The binder covers a surface made mostly of loops, with parts of neighbouring strands and helices, on an SRPBCC domain-containing protein from Nitrosopumilus sp. The patch mixes acidic, polar and aromatic side chains.

Target sequence: MPEILHRIFIEADPETIYKAITTEQGLKSWWTTDVKVEPKEGTISRFGFPGHTTVFHMHIDKLIPNKSVQWTCQGEDDEWKNTKIAFDIKSLENNQSSLTFRHEKWNSTEGYFADCNTTWGHLMVLLKQCAEGKGSEPYFHD

Starting antibody Fv: VH: QVQLQESGPGLVAPSQSLSITCTVSGFSHTKANSNWVRQPPGKGLEWLGMIHYDGNLAYNSALKSRLSISKDNSKSQVFLKMNSLHTDDTARYYCARFSASSSVYWGQGTTLTVSS VL: DIVLTQSPASLSASVGETVTITCRASGNIYDRLAWYQQKQGKSPQLLVYYADDLVDGVPSRFSGSGSGTQYSLKINSLQPEDFGSYYCQHVSRRSLTFGGGTKLEIK

Here is the predicted structure of the unmutated complex.
Amino acid sequence: MPEILHRIFIEADPETIYKAITTEQGLKSWWTTDVKVEPKEGTISRFGFPGHTTVFHMHIDKLIPNKSVQWTCQGEDDEWKNTKIAFDIKSLENNQSSLTFRHEKWNSTEGYFADCNTTWGHLMVLLKQCAEGKGSEPYFHD
Amino acid sequence: QVQLQESGPGLVAPSQSLSITCTVSGFSHTKANSNWVRQPPGKGLEWLGMIHYDGNLAYNSALKSRLSISKDNSKSQVFLKMNSLHTDDTARYYCARFSASSSVYWGQGTTLTVSS
Amino acid sequence: DIVLTQSPASLSASVGETVTITCRASGNIYDRLAWYQQKQGKSPQLLVYYADDLVDGVPSRFSGSGSGTQYSLKINSLQPEDFGSYYCQHVSRRSLTFGGGTKLEIK
């Protein structure tokens, strides 16, 4: 099954990166301003995008503090439904961390797969900037 | 403040084409989807199509063969083209800009009359 | 494509009354329903999104509710400025649909 894969290196500790991807305030700082999240396994997060033509409902499958976050996309979107998003954080030397991002279990590469691959790449750069204290606005905002 | 202004020909003969421009001012870097909606006199709202912030298009399936939407981000403009006009296409035409949450902006609309 | 059936098509009410407008979807829309108000000669304005989230600045006498295929807009204690037309709306990546509209008139 196809997957989207990105890896970035971030000059921040794992806790800073983990908070950026698990808290409502963190997610709103780099991704979208329309976020509803409770950072607890088993809850459903909601992410809204321009015109609400796309709205994601993410089941939080796994939270390992400062190391791993996994979501499963639920709900109505035919291409994203049952896909999985995973973030893996590793501490490195010299005040660096690596973040590996995967969006896996796609049914095909047709449709919006390539568009999503491009957008995730931009979002990873914004996530890096925010975690390093250099961010300004999320990718999608009012 | 973000503002939208539609401009179009006002009066067009049947079988001709319509071109309407939506100009966005009051500047925003917000990624948003642009929509075209029309309203015949005394009737409800009818969606025509949209251009997503990333350039992907969607059209009202009943009108798709006659419609073309495009944009020029450098001029902050969105364009609607409709071919093969009928008198039934007489309506007020709106552009609307939809951002990530509750920020929705409508133009005041421009009236098109299709008449011999 | 989703079809929205809005009712009633018109409604007469007095200032101070409470009214409810309904919108039925042809399939499950997962709370992705919005309500718009349009006053005579003006552009539509968003009141509610995600079925029940009120837009900032919209009076609290407006409320949305519903799930699945059945949705409602309720207006408590009508004011003179509430008269006009109301539309429900659903959107997906490929289409946007309005309900047929409800004209709310003063009795």
């Amino acid at each position: 099954m196809p997957e989207i894969l990105h890896r970035i290196f971030i000059e921040a500790d794992p806790e800073t990166i983990y908070k950026a991807i698990t808290t409502e305030q963190g997610l709103k700082s780099w991704w979208t301003t329309d976020v509803k999240v409770e950072p607890k396994e088993g809850t459903i997060s909601r992410f809204g995008f321009p015109g609400h033509t796309t709205v994601f409902h993410m089941h939080i499958d796994k939270l390992i503090p400062n190391k791993s976050v996994q979501w499963t996309c639920q709900g109505e979107d035919d291409e994203w439904k049952n896909t999985k998003i995973a973030f893996d954080i590793k501490s490195l030397e010299n005040n660096q961390s690596s973040l590996t991002f995967r969006h896996e279990k796609w049914n095909s590469t047709e449709g919006y797969f390539a568009d999503c691959n491009t957008t995730w790449g931009h979002l990873m750069v914004l996530l890096k900037q925010c975690a390093e204290g250099k961010g300004s606005e999320p990718y999608f905002h009012d | 403040q973000v503002q939208l202004q539609e401009s179009g020909p006002g009066l067009v003969a049947p079988s001709q084409s319509l071109s309407i421009t939506c100009t966005v001012s009051g500047f925003s870097h917000t990624k948003a989807n642009s929509n075209w909606v029309r309203q015949p006199p005394g009737k409800g709202l009818e969606w025509l199509g949209m251009i997503h912030y990333d350039g992907n298009l969607a059209y009202n399936s009943a009108l798709k063969s006659r419609l073309s939407i495009s944009k020029d981000n450098s001029k902050s403009q969105v364009f609607l083209k409709m071919n093969s006009l009928h008198t039934d296409d007489t309506a007020r035409y709106y552009c609307a800009r939809f951002s990530a949450s509750s920020s929705v902006y409508w133009g005041q609309g421009t009236t098109l009359t299709v008449s011999s | 494509d989703i079809v929205l059936t809005q009712s009633p098509a018109s409604l007469s009410a007095s200032v101070g009354e409470t009214v409810t407008i309904t919108c039925r979807a042809s399939g499950n829309i997962y709370d992705r329903l919005a309500w718009y108000q349009q006053k005579q000669g003006k552009s539509p304005q968003l009141l509610v999104y995600y079925a029940d989230d009120l837009v900032d600045g919209v009076p609290s006498r407006f409320s949305g509710s519903g799930s699945g295929t059945q949705y409602s807009l309720k207006i408590n204690s009508l004011q003179p400025e509430d008269f006009g037309s109301y539309y429900c709306q659903h959107v997906s990546r490929r289409s946007l649909t309005f309900g047929g509209g409800t004209k709310l008139e003063i009795k």

All structures and binding changes here are computational predictions, not observations. Binder residues are marked HC (heavy chain) or LC (light chain) and numbered sequentially along each chain, not by an antibody scheme. Each variant is made from, and compared with, the reference: the best design so far.

## Variant 1: HC 31 and LC 50

Is HC p.Lys31Tyr with LC p.Tyr50Ser an upgrade over the starting design?

Result: No, it is predicted to be a large downgrade, and the reference stays. Originally, HC Lys31 touches target Tyr139 and Phe140, while LC Tyr50 hydrogen-bonds to target Asp34 and lies against Arg46, His52 and Val55. The variant cannot be placed reliably, so its contacts are unknown, and neither substitution can be blamed alone.

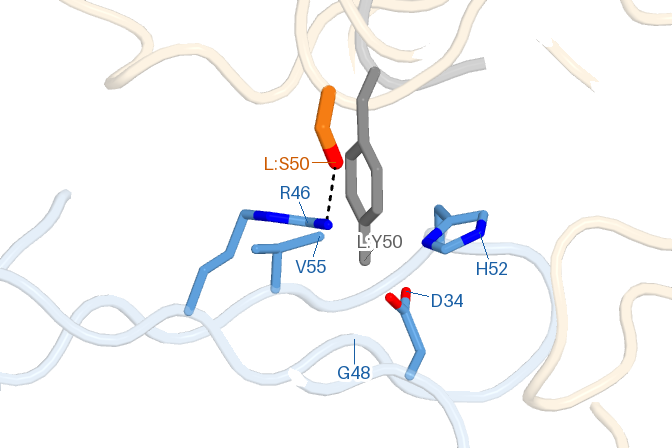
LC p.Tyr50Ser (old side chain gray, new orange) is shown with target Asp34, Arg46, His52 and Val55 (blue). Dashes in these pictures mark polar contacts in a single prediction; only those that persist from model to model count as bonds in the text.

## Variant 2: HC 52 and 56

What would you expect HC p.His52Gln with HC p.Asn56Arg to do to binding?

Result: Probably strengthen it, the model says, so both are carried forward. HC Gln52 only grazes target Thr53, where histidine rested. HC Arg56 replaces a hydrogen bond to target Asp115 with a salt bridge and adds a hydrogen bond to target Tyr112. Charge pairing may outweigh a lost backbone bond between LC Arg93 and target Thr53, though neither substitution is isolated.

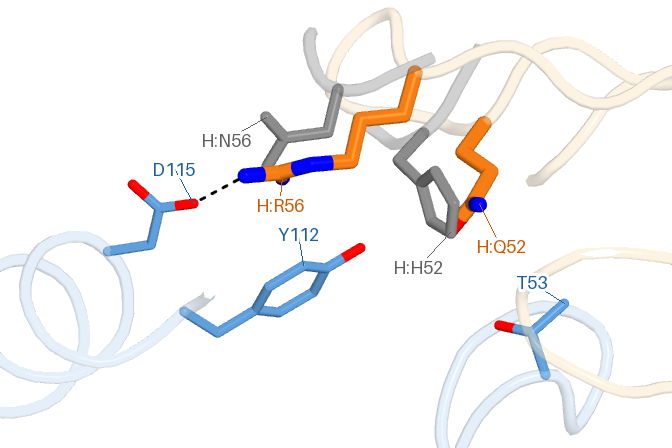
HC p.His52Gln and p.Asn56Arg appear with target Thr53, Tyr112 and Asp115.

## Variant 3: HC 30 and LC 30

Does HC p.Thr30Asn with LC p.Tyr30Lys reduce the binder's hold?

Result: No, the predicted hold is about the same, and neither is kept. HC Asn30 loses threonine's contacts with target His141 and Asp142. LC Lys30 touches target Glu76, as tyrosine did, and adds a salt bridge, but LC Arg32 loses its own bridge there. One charged partner seems simply to replace another.

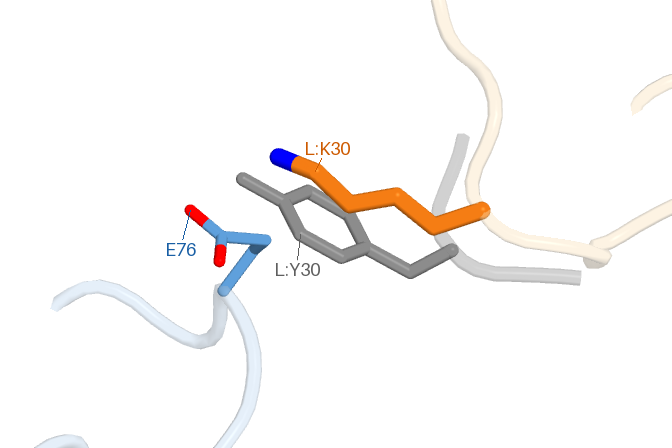
LC p.Tyr30Lys appears with target Glu76.

## Variant 4: HC 98

Is binding impaired by HC p.Phe98Ala?

Result: Not at all; predicted binding is enhanced, and this becomes the reference. At the base of CDR-H3, phenylalanine leans on target Gly51, whereas alanine scarcely reaches it. Elsewhere, HC His29 gains contact with target His141, and HC Ser101 with target Asp142. Removing bulk may let the neighbouring loops settle closer.

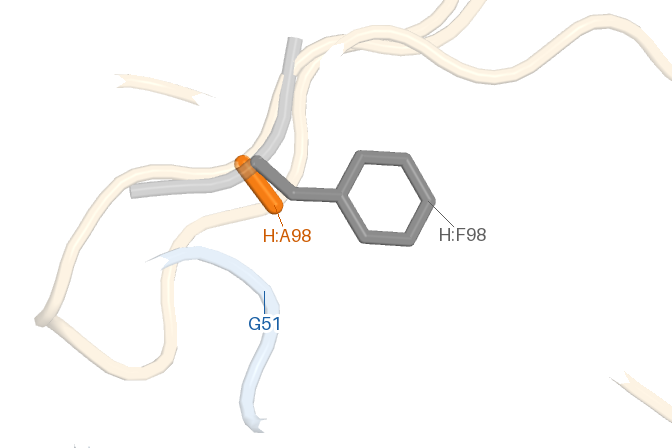
HC p.Phe98Ala is shown beside target Gly51.

## Variant 5: HC 29

Is HC p.His29Leu an upgrade over the reference?

Result: No, it is modelled as a sideways move and is dropped. Leucine loses histidine's packing and hydrogen bond with target His141. The binder shifts, and CDR-H1 trades contacts with target Tyr139 and Phe140 for new ones with Gly51 and His52, which may compensate.

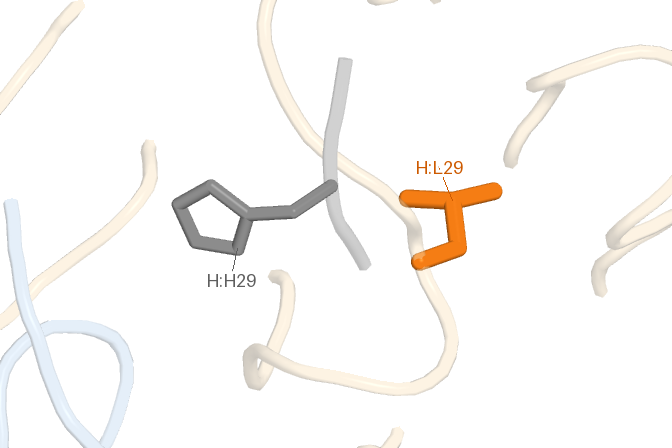
HC p.His29Leu is shown with the old binder laid onto the new pose and no target residue close enough to draw.

## Variant 6: LC 91 and 93

What should LC p.Val91Ala with LC p.Arg93Ser do to binding strength, if anything?

Result: Probably nothing, by prediction, so the reference stands. In CDR-L3, LC Ala91 still touches target Thr53 but loses His52. LC Ser93 gives up a salt bridge to target Asp77 and gains a backbone hydrogen bond to Thr53. HC Arg56 also loses its bridge. The contacts do not fully explain why these losses are tolerated.

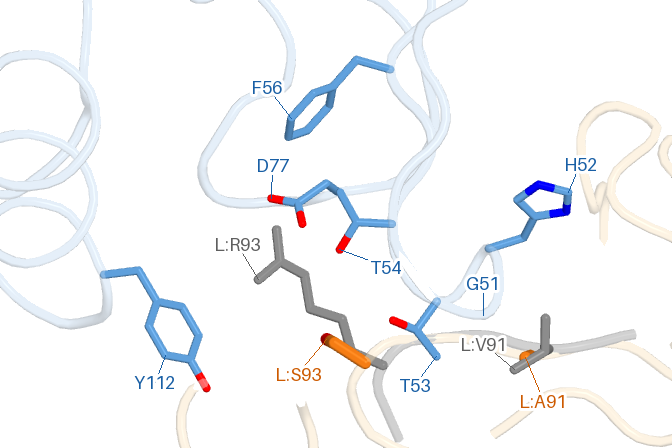
LC p.Val91Ala and p.Arg93Ser appear with target His52, Thr53 and Asp77.

## Variant 7: LC 50

Does LC p.Tyr50Ser alone loosen the binder's hold?

Result: Yes, the predicted hold is greatly reduced, and tyrosine stays. This CDR-L2 side chain spans target Arg46, His52 and Val55 while hydrogen-bonding to Asp34; serine makes no lasting contact. It retains a hydroxyl but probably lacks the ring's reach and surface. This substitution could also account for the first variant's decline.

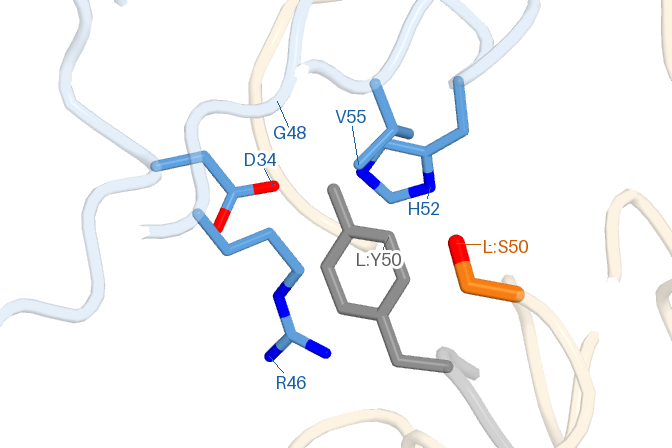
LC p.Tyr50Ser is shown with target Asp34, Arg46, His52 and Val55.

## Variant 8: HC 99 and 101

Is binding impaired by HC p.Ser99Glu with HC p.Ser101Lys?

Result: No, computed binding is enhanced, and both join the reference. HC Glu99 keeps the backbone bond to target Gly51 and now touches Asp142. Where serine only touched target Asp142, HC Lys101 lies against Asp34 and bonds through its backbone to target His52 and Asp142. The backbones of HC Ala100, Ser102 and Ser103 also gain bonds to target Asp142.

This network may outweigh two like-charge approaches: HC Glu99 to target Asp142, and HC Lys101 to target Lys28. Credit belongs to the pair.

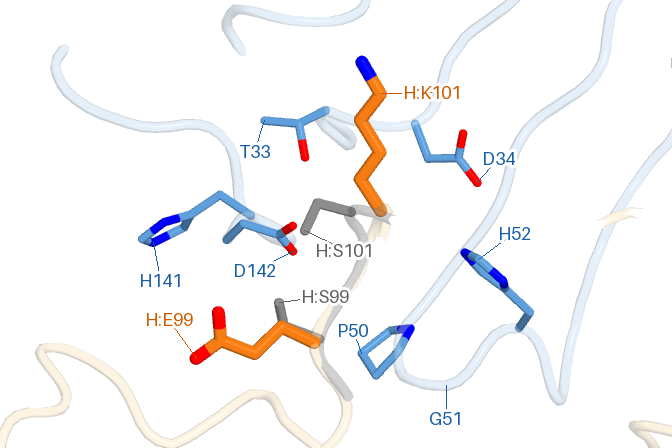
HC p.Ser99Glu and p.Ser101Lys appear with target Asp34, Gly51, His52 and Asp142.

## Variant 9: HC 102

Does HC p.Ser102Asp upgrade the reference?

Result: No, the prediction is a sideways move, and serine stays. Aspartate brings negative charge near target Asp142 but keeps the backbone hydrogen bond to it, which may matter more here than the side chain.

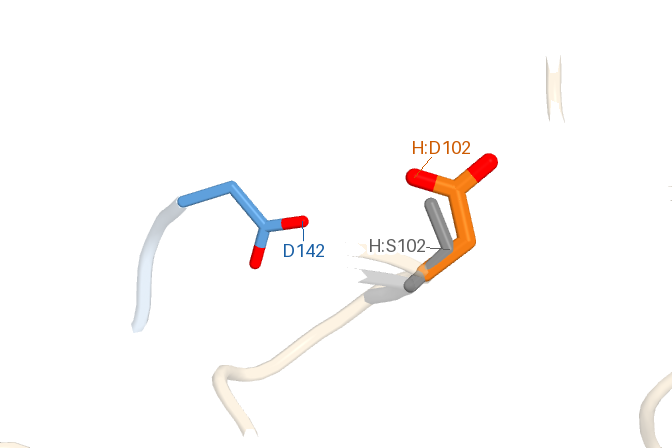
HC p.Ser102Asp is shown beside target Asp142.

## Variant 10: HC 101 and 103

How would you expect HC p.Lys101Ser with HC p.Ser103Lys to affect binding?

Result: The pair is expected to weaken it and is discarded. HC Ser101 loses lysine's contact with target Asp34, though it keeps the backbone bonds and adds a bond to Asp142. HC Lys103 loses all of serine's contacts with target Asp142, and the bond from HC Ser102 goes too. A disrupted network is a plausible cause, but either substitution could contribute.

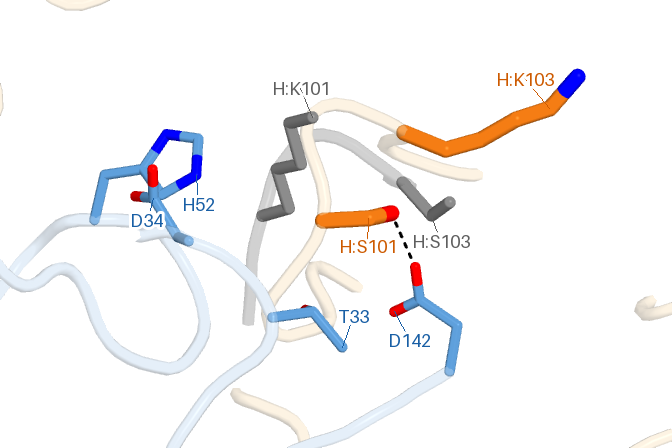
HC p.Lys101Ser and p.Ser103Lys appear with target Asp34, His52 and Asp142.

## Variant 11: HC 56

Does HC p.Arg56Met reduce how well the binder holds on?

Result: No, the modelled hold is essentially unaffected, and arginine stays. Methionine loses the salt bridge to target Asp115 but still rests against Tyr112, while HC Asp54 no longer sits close to target Asp115. Retained packing and eased repulsion may make the bridge dispensable.

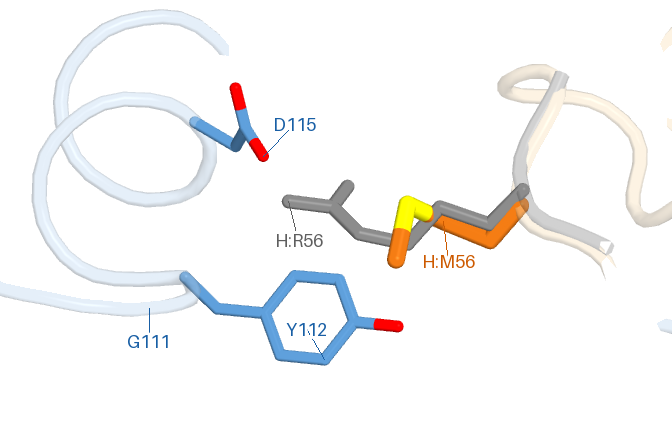
HC p.Arg56Met is shown with target Gly111, Tyr112 and Asp115.

## Variant 12: HC 33 and LC 30

Is binding impaired by HC p.Asn33Leu with LC p.Tyr30Phe?

Result: No, predicted binding is preserved, though neither is adopted. HC Leu33 loses asparagine's hydrogen bonds to target Pro50 and Thr53 but nestles against both, perhaps an even exchange. LC Phe30 meets target Glu76 as tyrosine did, suggesting that the hydroxyl adds little.

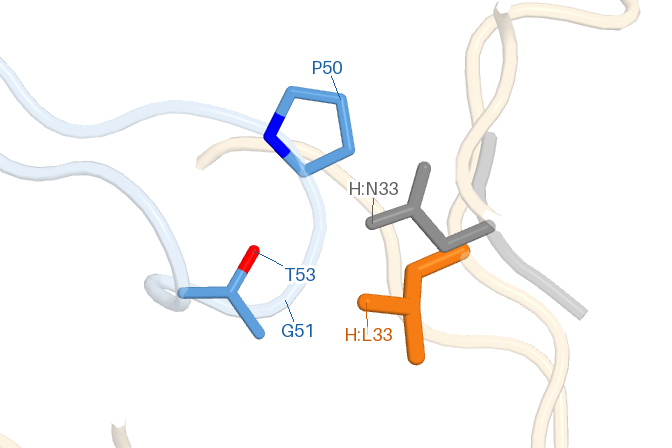
HC p.Asn33Leu appears with target Pro50, Gly51 and Thr53.

## Variant 13: HC 31 and 52

Is HC p.Lys31His with HC p.Gln52Trp an upgrade?

Result: No, it is a large predicted downgrade, and the reference stands. HC His31 keeps lysine's contacts with target Tyr139 and Phe140 and adds a hydrogen bond. HC Trp52 touches target Thr53 but loses the hydrogen bonds that glutamine makes to Thr53 and Tyr112 in the current reference. HC His29 also leaves target His141. Tryptophan may be too bulky for this polar site, although it is not tested alone.

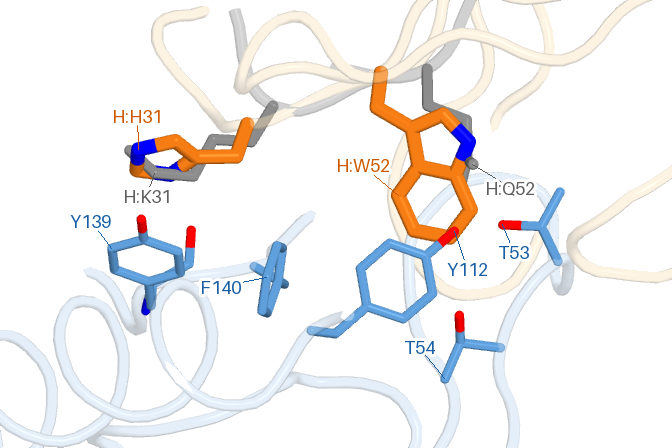
HC p.Lys31His and p.Gln52Trp appear with target Thr53, Tyr112, Tyr139 and Phe140.

## Variant 14: HC 103 and LC 49

What do you expect HC p.Ser103Tyr with LC p.Tyr49Arg to do to binding?

Result: Weaken it greatly, the model predicts, so neither is kept. In the framework, LC Arg49 trades contact with target His52 for a salt bridge to Asp34. HC Tyr103 loses serine's bonds to target Asp142. The binder shifts, breaking hydrogen bonds from HC Asn33 to target Pro50 and from HC Gln52 to target Thr53. The new bridge apparently cannot offset this, and either substitution may be responsible.

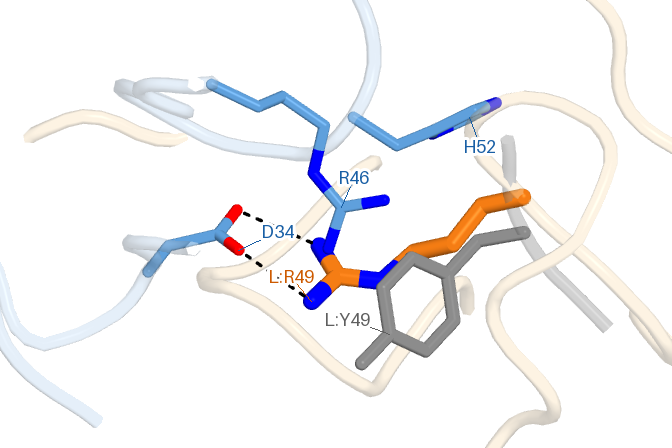
LC p.Tyr49Arg is shown with target Asp34, Arg46 and His52.

## The design and its target

The overall best is variant 8, predicted to bind far better than the start. It carries HC p.His52Gln, p.Asn56Arg, p.Phe98Ala, p.Ser99Glu and p.Ser101Lys, with LC unchanged.

Final sequence: VH: QVQLQESGPGLVAPSQSLSITCTVSGFSHTKANSNWVRQPPGKGLEWLGMIQYDGRLAYNSALKSRLSISKDNSKSQVFLKMNSLHTDDTARYYCARAEAKSSVYWGQGTTLTVSS VL: DIVLTQSPASLSASVGETVTITCRASGNIYDRLAWYQQKQGKSPQLLVYYADDLVDGVPSRFSGSGSGTQYSLKINSLQPEDFGSYYCQHVSRRSLTFGGGTKLEIK

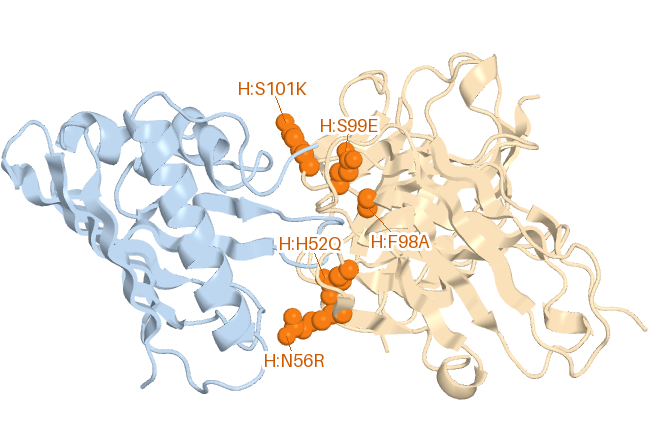
The whole final complex shows the target in pale blue, the binder in pale orange and the changed side chains as orange spheres.

The predictions favor a binder that grips the target's Pro50 to Thr53 loop and surrounds its Asp142 with CDR-H3 backbone hydrogen bonds. The clearest preferences, each isolated, are tyrosine over serine at LC 50 and small alanine over phenylalanine at HC 98. Paired substitutions support HC Glu99 with Lys101, polar glutamine at HC 52 and compact serine at HC 103. At HC 56, a long side chain against target Tyr112 serves, whether arginine or methionine.

They argue against removing the LC Tyr50 ring and, less certainly, against bulky residues at HC 52 or HC 103. Nor do they reward a new salt bridge that comes at the cost of existing contacts.